The site on this 7,8-dihydroneopterin aldolase from Chloroflexota poses a problem of mixed chemistry. Acidic and basic side chains crowd around leucines on its helices, beside a loop carrying a glutamate and a tyrosine, so a binder must cover greasy surface while accommodating charges of both signs. All structures and binding effects described here come from computation, and none has been measured in a laboratory.

The target sequence: MNKYDQIFIEDLKCYAKIGIFDWERETKQPLIINITLDIKKFDYISDDINDTVNYKSLSHKINELIEDSEYQLIETLGVEIAKLCLKEKKVINASIKIDKPGALKLSKNVGVIISRSKNEN

The starting nanobody, numbered sequentially rather than by an antibody scheme: QVQLVESGGGLVQAGGSLRLSCAASRRSSSIKGMAWFRQAPGKEREFVAKIHLRLGLTTYGDSVKGRFTISRDKGKNTVYLQMDSLKPEDTAVYYCAAAKSGGPPYLLSSYVYWGQGTQVTVSS

Here is the predicted structure of the unmutated complex.
Amino acid sequence: MNKYDQIFIEDLKCYAKIGIFDWERETKQPLIINITLDIKKFDYISDDINDTVNYKSLSHKINELIEDSEYQLIETLGVEIAKLCLKEKKVINASIKIDKPGALKLSKNVGVIISRSKNEN
Amino acid sequence: QVQLVESGGGLVQAGGSLRLSCAASRRSSSIKGMAWFRQAPGKEREFVAKIHLRLGLTTYGDSVKGRFTISRDKGKNTVYLQMDSLKPEDTAVYYCAAAKSGGPPYLLSSYVYWGQGTQVTVSS
């Protein structure tokens, strides 16, 4: 049995300036973001949004971070998204998958998976 | 145009603390982040800390991590740098800067507005 319950956000579609080439610095590209958050188990007897992560609010913050960004590496963006997720009090671990669809001619997809924990320095 | 004005610099003994402030002359919705840089005589300008104004997400240079804290005061267009456990190596002119985007915090060209600097001197 898993030590944590999980919240996930699947196929969050965002647009960012990402990469090192001049055209990448001037044009937003589509990114697909998949997020899994480990949270402490809770009984939810009160049925109260304050007892969990507000994933709607978190999704908006993640999109804002990406839309305002001009990182060169998707790895760097992934680390920043993980930091944002870990600011949520109830989140213990965050796993961030970023897909850059169509970036490779001979491949359906390319991307990164960044995992971070609140107890990592 | 946006003008950035630093304050709070001065002379302090090693181990002491200072708090720098940077006030913007007006709000601009295009400013996404604000940062502190520093420059010691004969050295290149060094990244100290950055804060995302809306999200509050912070990034620190390795030499100051754990000792310095960047924060903001919404509604006043002001950011602060709390500097604790100061060392003689922290002696520098500290500059406030504003960026229109998130991105590599060390990249000086990403900052469109700069303050005139405030001197911080840490005596041993």

At the outset, the binder's Lys32 in CDR1 and Arg54 in CDR2 form salt bridges with the target's Asp68 and Glu64. CDR2 also lays Leu55 and Leu57 against the helices, while CDR3 meets the loop at the target's Glu70.

The first mutant combines L57V and S110R. The binder's Leu57 rests on the target's Leu65, Lys83 and Leu84, while Ser110 in CDR3 has no steady contact. The pair is predicted to be helpful and is kept. Val57 gives up Leu65 but holds the other contacts, and Arg110 grazes Glu70. Hydrogen bonds appear from the binder's Lys50, Thr59 and Ser101 to the target's Tyr71, Glu80 and Glu70, respectively. A smaller side chain may let CDR2 settle differently, though neither edit can be credited alone.

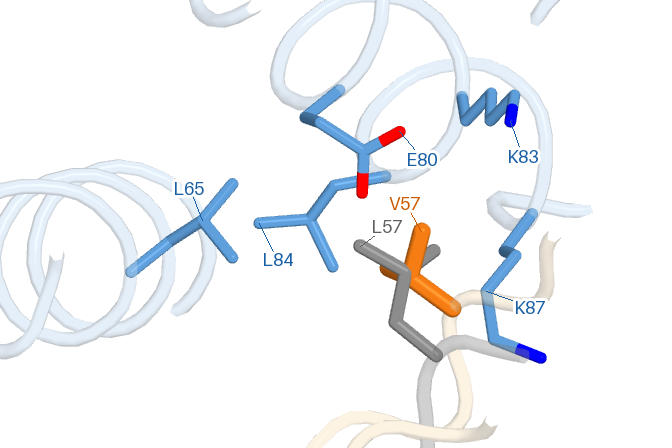
L57V near the target's Leu65, Lys83 and Leu84, with the old side chain gray, the new one orange and target residues blue. Here and below, any dashes link polar atoms that lie close in one sampled model; only those that persist from model to model count as bonds in the text.

K50Q and R54Y together alter CDR2, where Lys50 hydrogen-bonds to the target's Tyr71 and Arg54 pairs with Glu64. Against the best design so far, this is predicted to be very harmful, and no reliable binding pose emerges. Removing positive charges that face an acidic surface is a plausible cause.

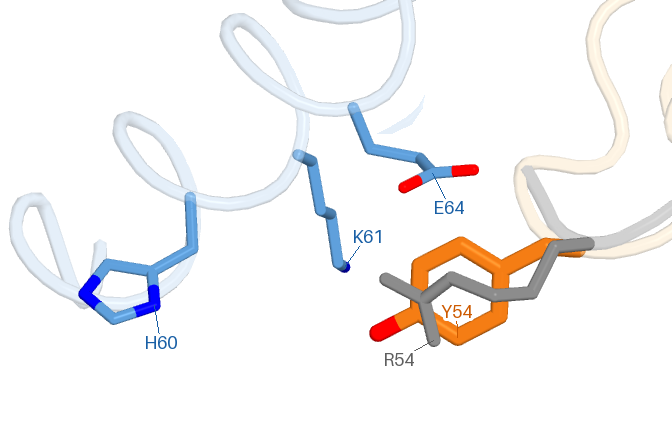
R54Y beside the target's His60, Lys61 and Glu64.

Made alone, R54Y replaces the arginine paired with the target's Glu64 and leaves Lys50 in place. It too is predicted to be severely harmful, with the binder's placement uncertain. This edit therefore suffices for a large loss, probably because tyrosine offers bulk but cannot form the salt bridge.

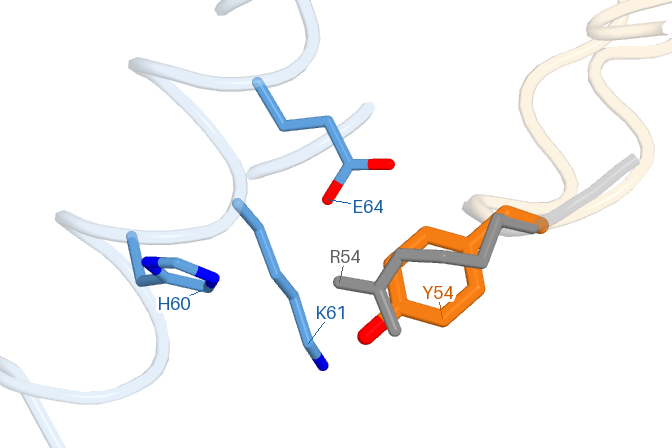
R54Y as a single edit, with the target's His60, Lys61 and Glu64.

In CDR3, S101K changes a serine hydrogen-bonded to the target's Glu70, and Y106W a tyrosine that skims Gln72. The combination is predicted to be strongly harmful and yields no dependable complex. Lysine might complement glutamate in principle, but either larger side chain could disturb the loop's fit.

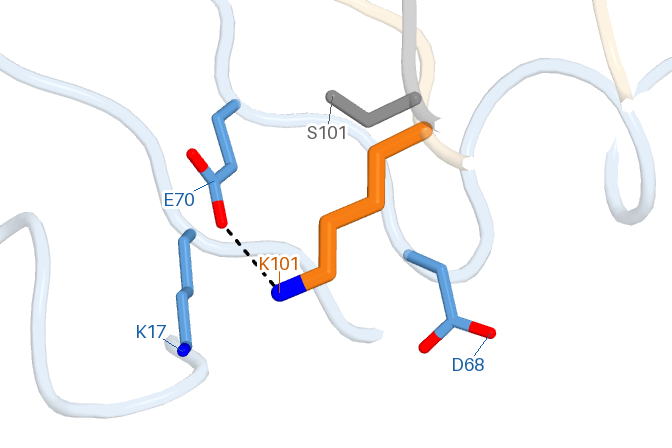
S101K with the target's Lys17, Asp68 and Glu70.

Another mutant carries H52K in CDR2 and G103V in CDR3. His52 lies lightly against the target's Glu64 and Leu65, and Gly103 against Glu70 and Tyr71. These edits are predicted to be highly harmful, leaving the pose unresolved. Such faint contacts do not explain the loss, although valine may restrict a backbone that needs glycine's freedom.

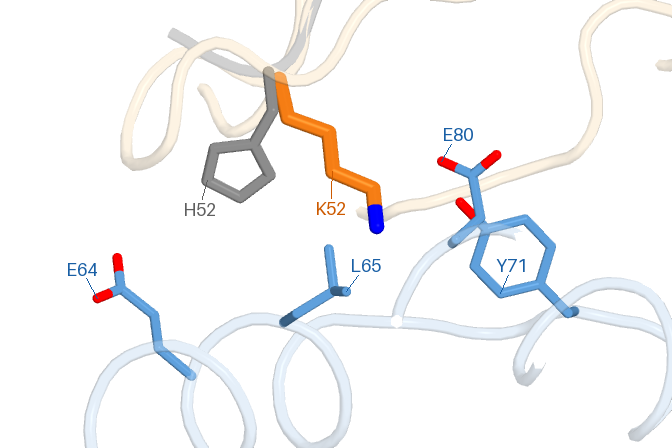
H52K laid onto the earlier design's pose, near the target's Glu64, Leu65, Tyr71 and Glu80.

L55Q and V57Y change the nonpolar face of CDR2. Leu55 nestles among the target's Lys61, Glu64, Leu65 and Leu84, and Val57 against Lys83 and Leu84. The result is predicted to be very harmful, with no trustworthy docking. Glutamine may cover the leucines poorly, or tyrosine may be too large for the space.

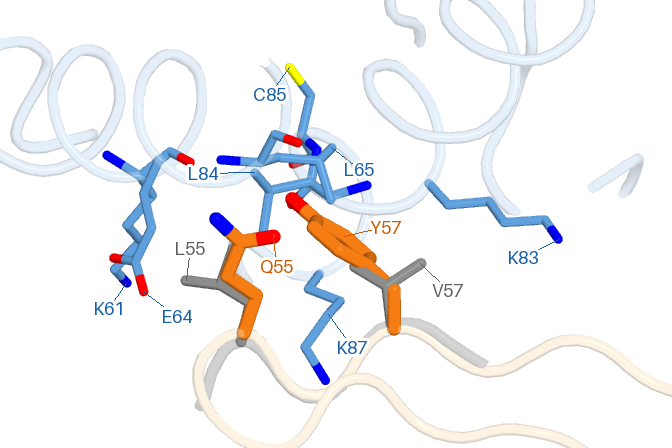
V57Y and L55Q laid onto the earlier design's pose, by the target's Lys61, Leu65, Lys83 and Leu84.

K32Y replaces the lysine paired with the target's Asp68, while T58R changes a CDR2 residue whose backbone hydrogen-bonds to Lys83. Together they are predicted to be severely harmful, and the binder finds no convincing position. Losing the salt bridge could be responsible, as could bringing arginine near a target lysine.

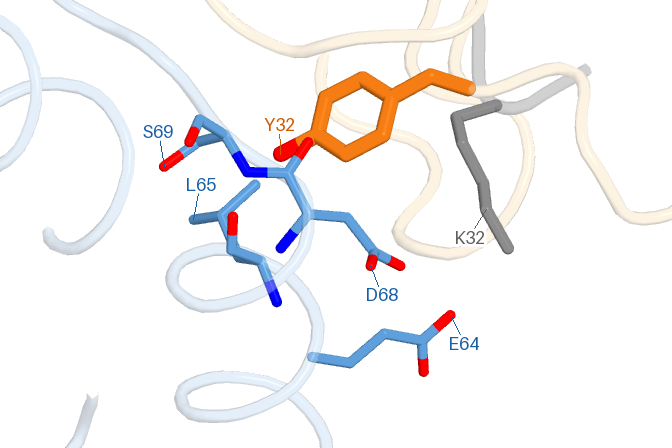
K32Y laid onto the earlier design's pose, near the target's Glu64, Leu65 and Asp68.

T59G removes a CDR2 side chain from a residue hydrogen-bonded to the target's Glu80 and Lys83. It comes with L107M, at a CDR3 position without steady contact. This mutant is predicted to be helpful and becomes the best design so far. Gly59 only brushes Lys83, and Met107 brushes Gln72. The binder's Lys50 trades its hydrogen bond to Tyr71 for a salt bridge with Glu80, and Arg110 now bridges to Glu70. Removing threonine may open Glu80 to the lysine, but the edits' separate effects are unknown.

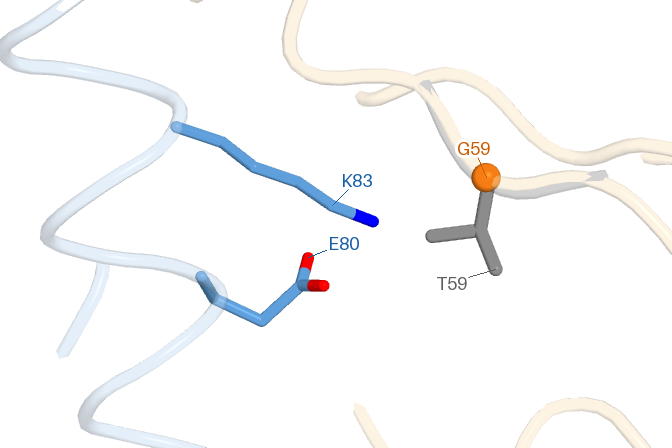
T59G next to the target's Glu80 and Lys83.

R110K keeps the positive charge of the arginine paired with the target's Glu70. The swap is predicted to be harmful. Lys110 makes no lasting contact, suggesting that arginine's reach and broad guanidinium group matter as well as its charge.

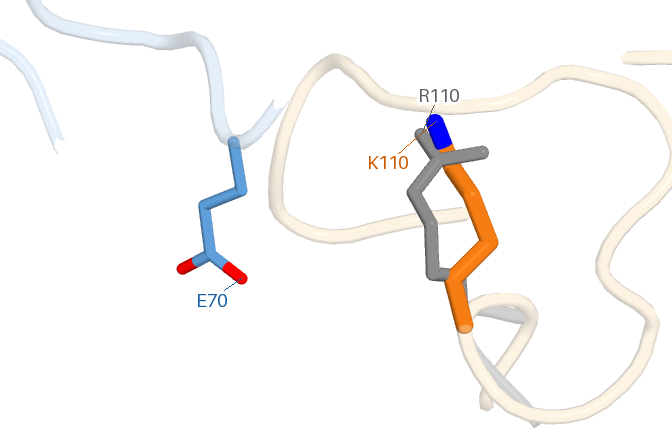
R110K and the target's Glu70.

Next, V57M lengthens the side chain against the target's Lys83 and Leu84, and G103L adds one beside Glu70 and Tyr71. The pairing is predicted to be strongly harmful. Met57 retains valine's partners, Leu103 makes only glancing contacts, and the binder's His52 gains a hydrogen bond to Asp68. However, Lys50 loses Glu80, Leu55 loses Leu84, and Thr58 loses its backbone bond to Lys83. Added bulk at either position may push CDR2 out of place.

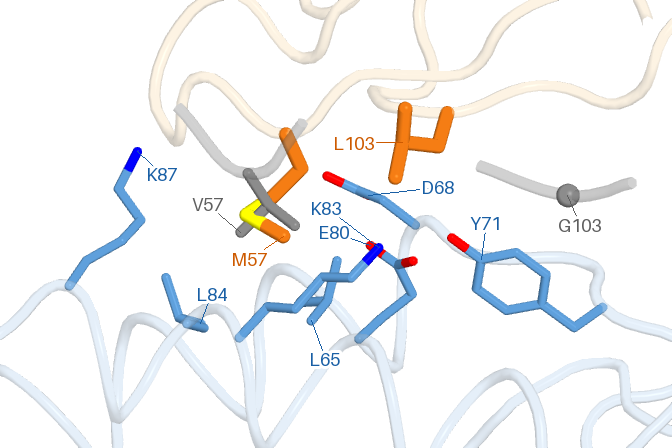
V57M and G103L among the target's Leu65, Asp68, Tyr71, Glu80, Lys83 and Leu84.

With K50R, arginine takes over from the lysine bridging to the target's Glu80. This edit is predicted to be harmful. The salt bridge survives, but Arg50 also comes close to the target's Lys83, so repulsion is the likely cost.

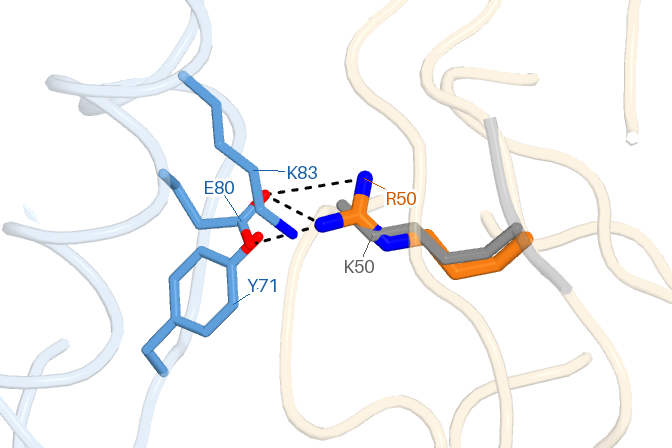
K50R with the target's Tyr71, Glu80 and Lys83.

G102D changes a CDR3 glycine whose backbone hydrogen-bonds to those of the target's Asp68 and Glu70, and R110S replaces the arginine paired with Glu70. Making both is predicted to be highly harmful, and no pose can be trusted. Each edit makes the binder less positive beside an acidic patch, which probably works against it.

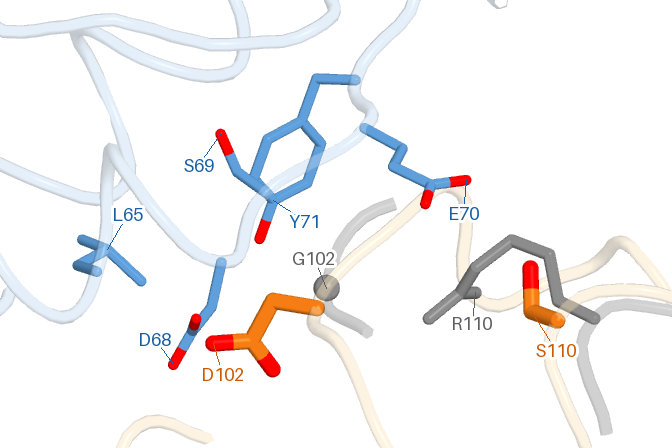
G102D and R110S with the target's Asp68, Ser69, Glu70 and Tyr71.

T58D and G103D put aspartates at the backbone contact with the target's Lys83 and the light contact with Glu70 and Tyr71. This mutant is predicted to be very harmful. Asp58 preserves the backbone bond, and Asp103 hydrogen-bonds to Tyr71 but sits near the like-charged Glu80. The binder's Ser101 and Gly102 lose their bonds to Glu70, Pro104 leaves Gln72, and Arg110 approaches the target's Arg25. Repulsion and a shifted CDR3 appear to outweigh the new bonds.

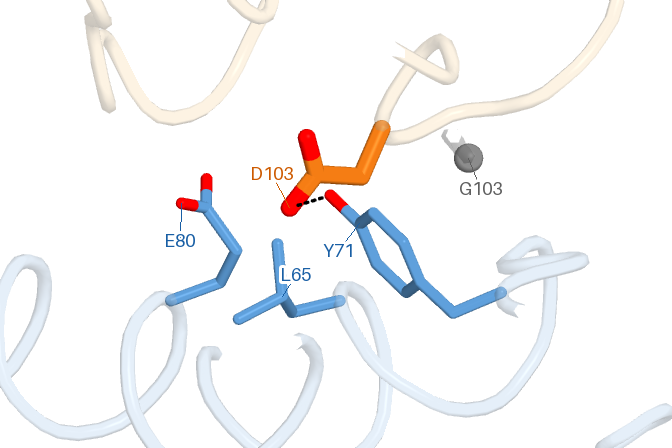
G103D near the target's Leu65, Tyr71 and Glu80, with the old binder laid onto the new pose.

G102L, on its own, adds a side chain where the binder's backbone meets the target's Asp68 and Glu70. It is predicted to be helpful and is carried forward. Leu102 keeps the backbone bonds and leans against the Tyr71 ring. The binder's Lys50 regains its hydrogen bond to Tyr71, and His52 forms one to Asp68. Leucine seems to add nonpolar contact without the charge conflict an aspartate would bring.

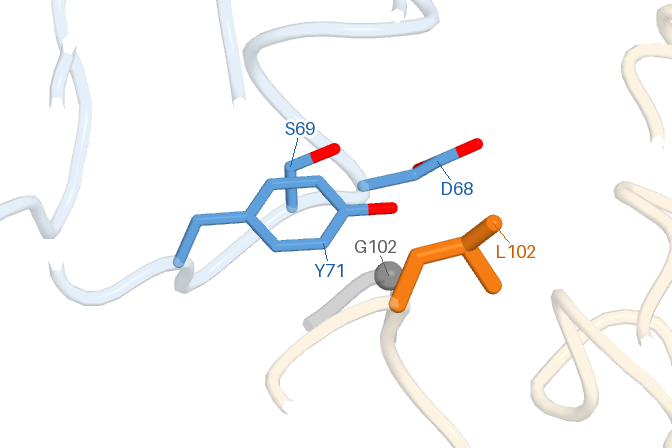
G102L beside the target's Asp68, Ser69 and Tyr71.

L102I reshapes the side chain against the target's Tyr71, while G103S replaces the glycine skimming Glu70 and Tyr71. Relative to the best design so far, the pair is predicted to be harmful. Ile102 keeps leucine's contacts, Ser103 touches the target only lightly, and Met107 settles against Gln72. The binder's Arg110 draws near the target's Arg25, so repulsion may contribute, though which edit causes this is unclear.

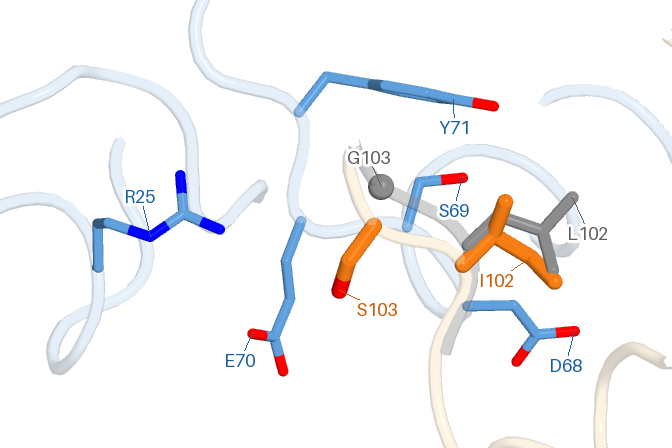
L102I and G103S with the target's Arg25, Asp68, Glu70 and Tyr71.

L55N changes the leucine lying among the target's Lys61, Glu64, Leu65 and Leu84, and G103R the glycine beside Glu70 and Tyr71. The combination is predicted to be severely harmful and gives no credible pose. Asparagine may leave the leucine patch poorly covered, and arginine may not fit at 103.

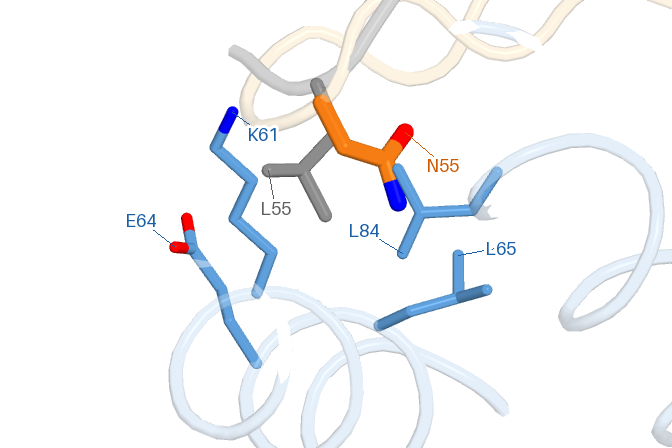
L55N laid onto the earlier design's pose, among the target's Lys61, Glu64, Leu65 and Leu84.

The best design overall carries L57V, T59G, G102L, L107M and S110R. It is predicted to be far better than the start, with a confidently modelled interface.

Its sequence: QVQLVESGGGLVQAGGSLRLSCAASRRSSSIKGMAWFRQAPGKEREFVAKIHLRLGVTGYGDSVKGRFTISRDKGKNTVYLQMDSLKPEDTAVYYCAAAKSLGPPYMLSRYVYWGQGTQVTVSS

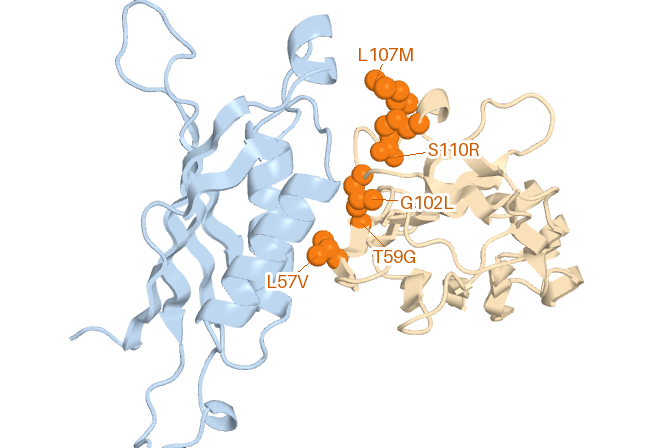
The whole final complex, with the target pale blue, the binder pale orange and side chains that differ from the start as orange spheres.

For this target, the predictions favor a specific positive partner for each acid: the binder's Arg54 for Glu64, Lys32 for Asp68, Lys50 for Glu80 and Arg110 for Glu70. Single edits support the choices at 50, 54 and 110, and show that lysine and arginine are not interchangeable at 50 or 110.

They also favor modest nonpolar side chains, with the binder's Leu55 and Val57 over the target's leucine patch and Leu102 against Tyr71. Around these, the modelled interface relies on backbone bonds from 58 and 102, hydrogen bonds from His52 and Ser101, and Pro104 against Gln72. Glycine looks safest at 103, since every mutant replacing it fares worse, although each carries another edit. With the same caveat, the predictions discourage polar residues at 55, bulk at 57 and acids at 102 or 103. They also weigh against letting positive charges stray toward the target's Lys83 or Arg25.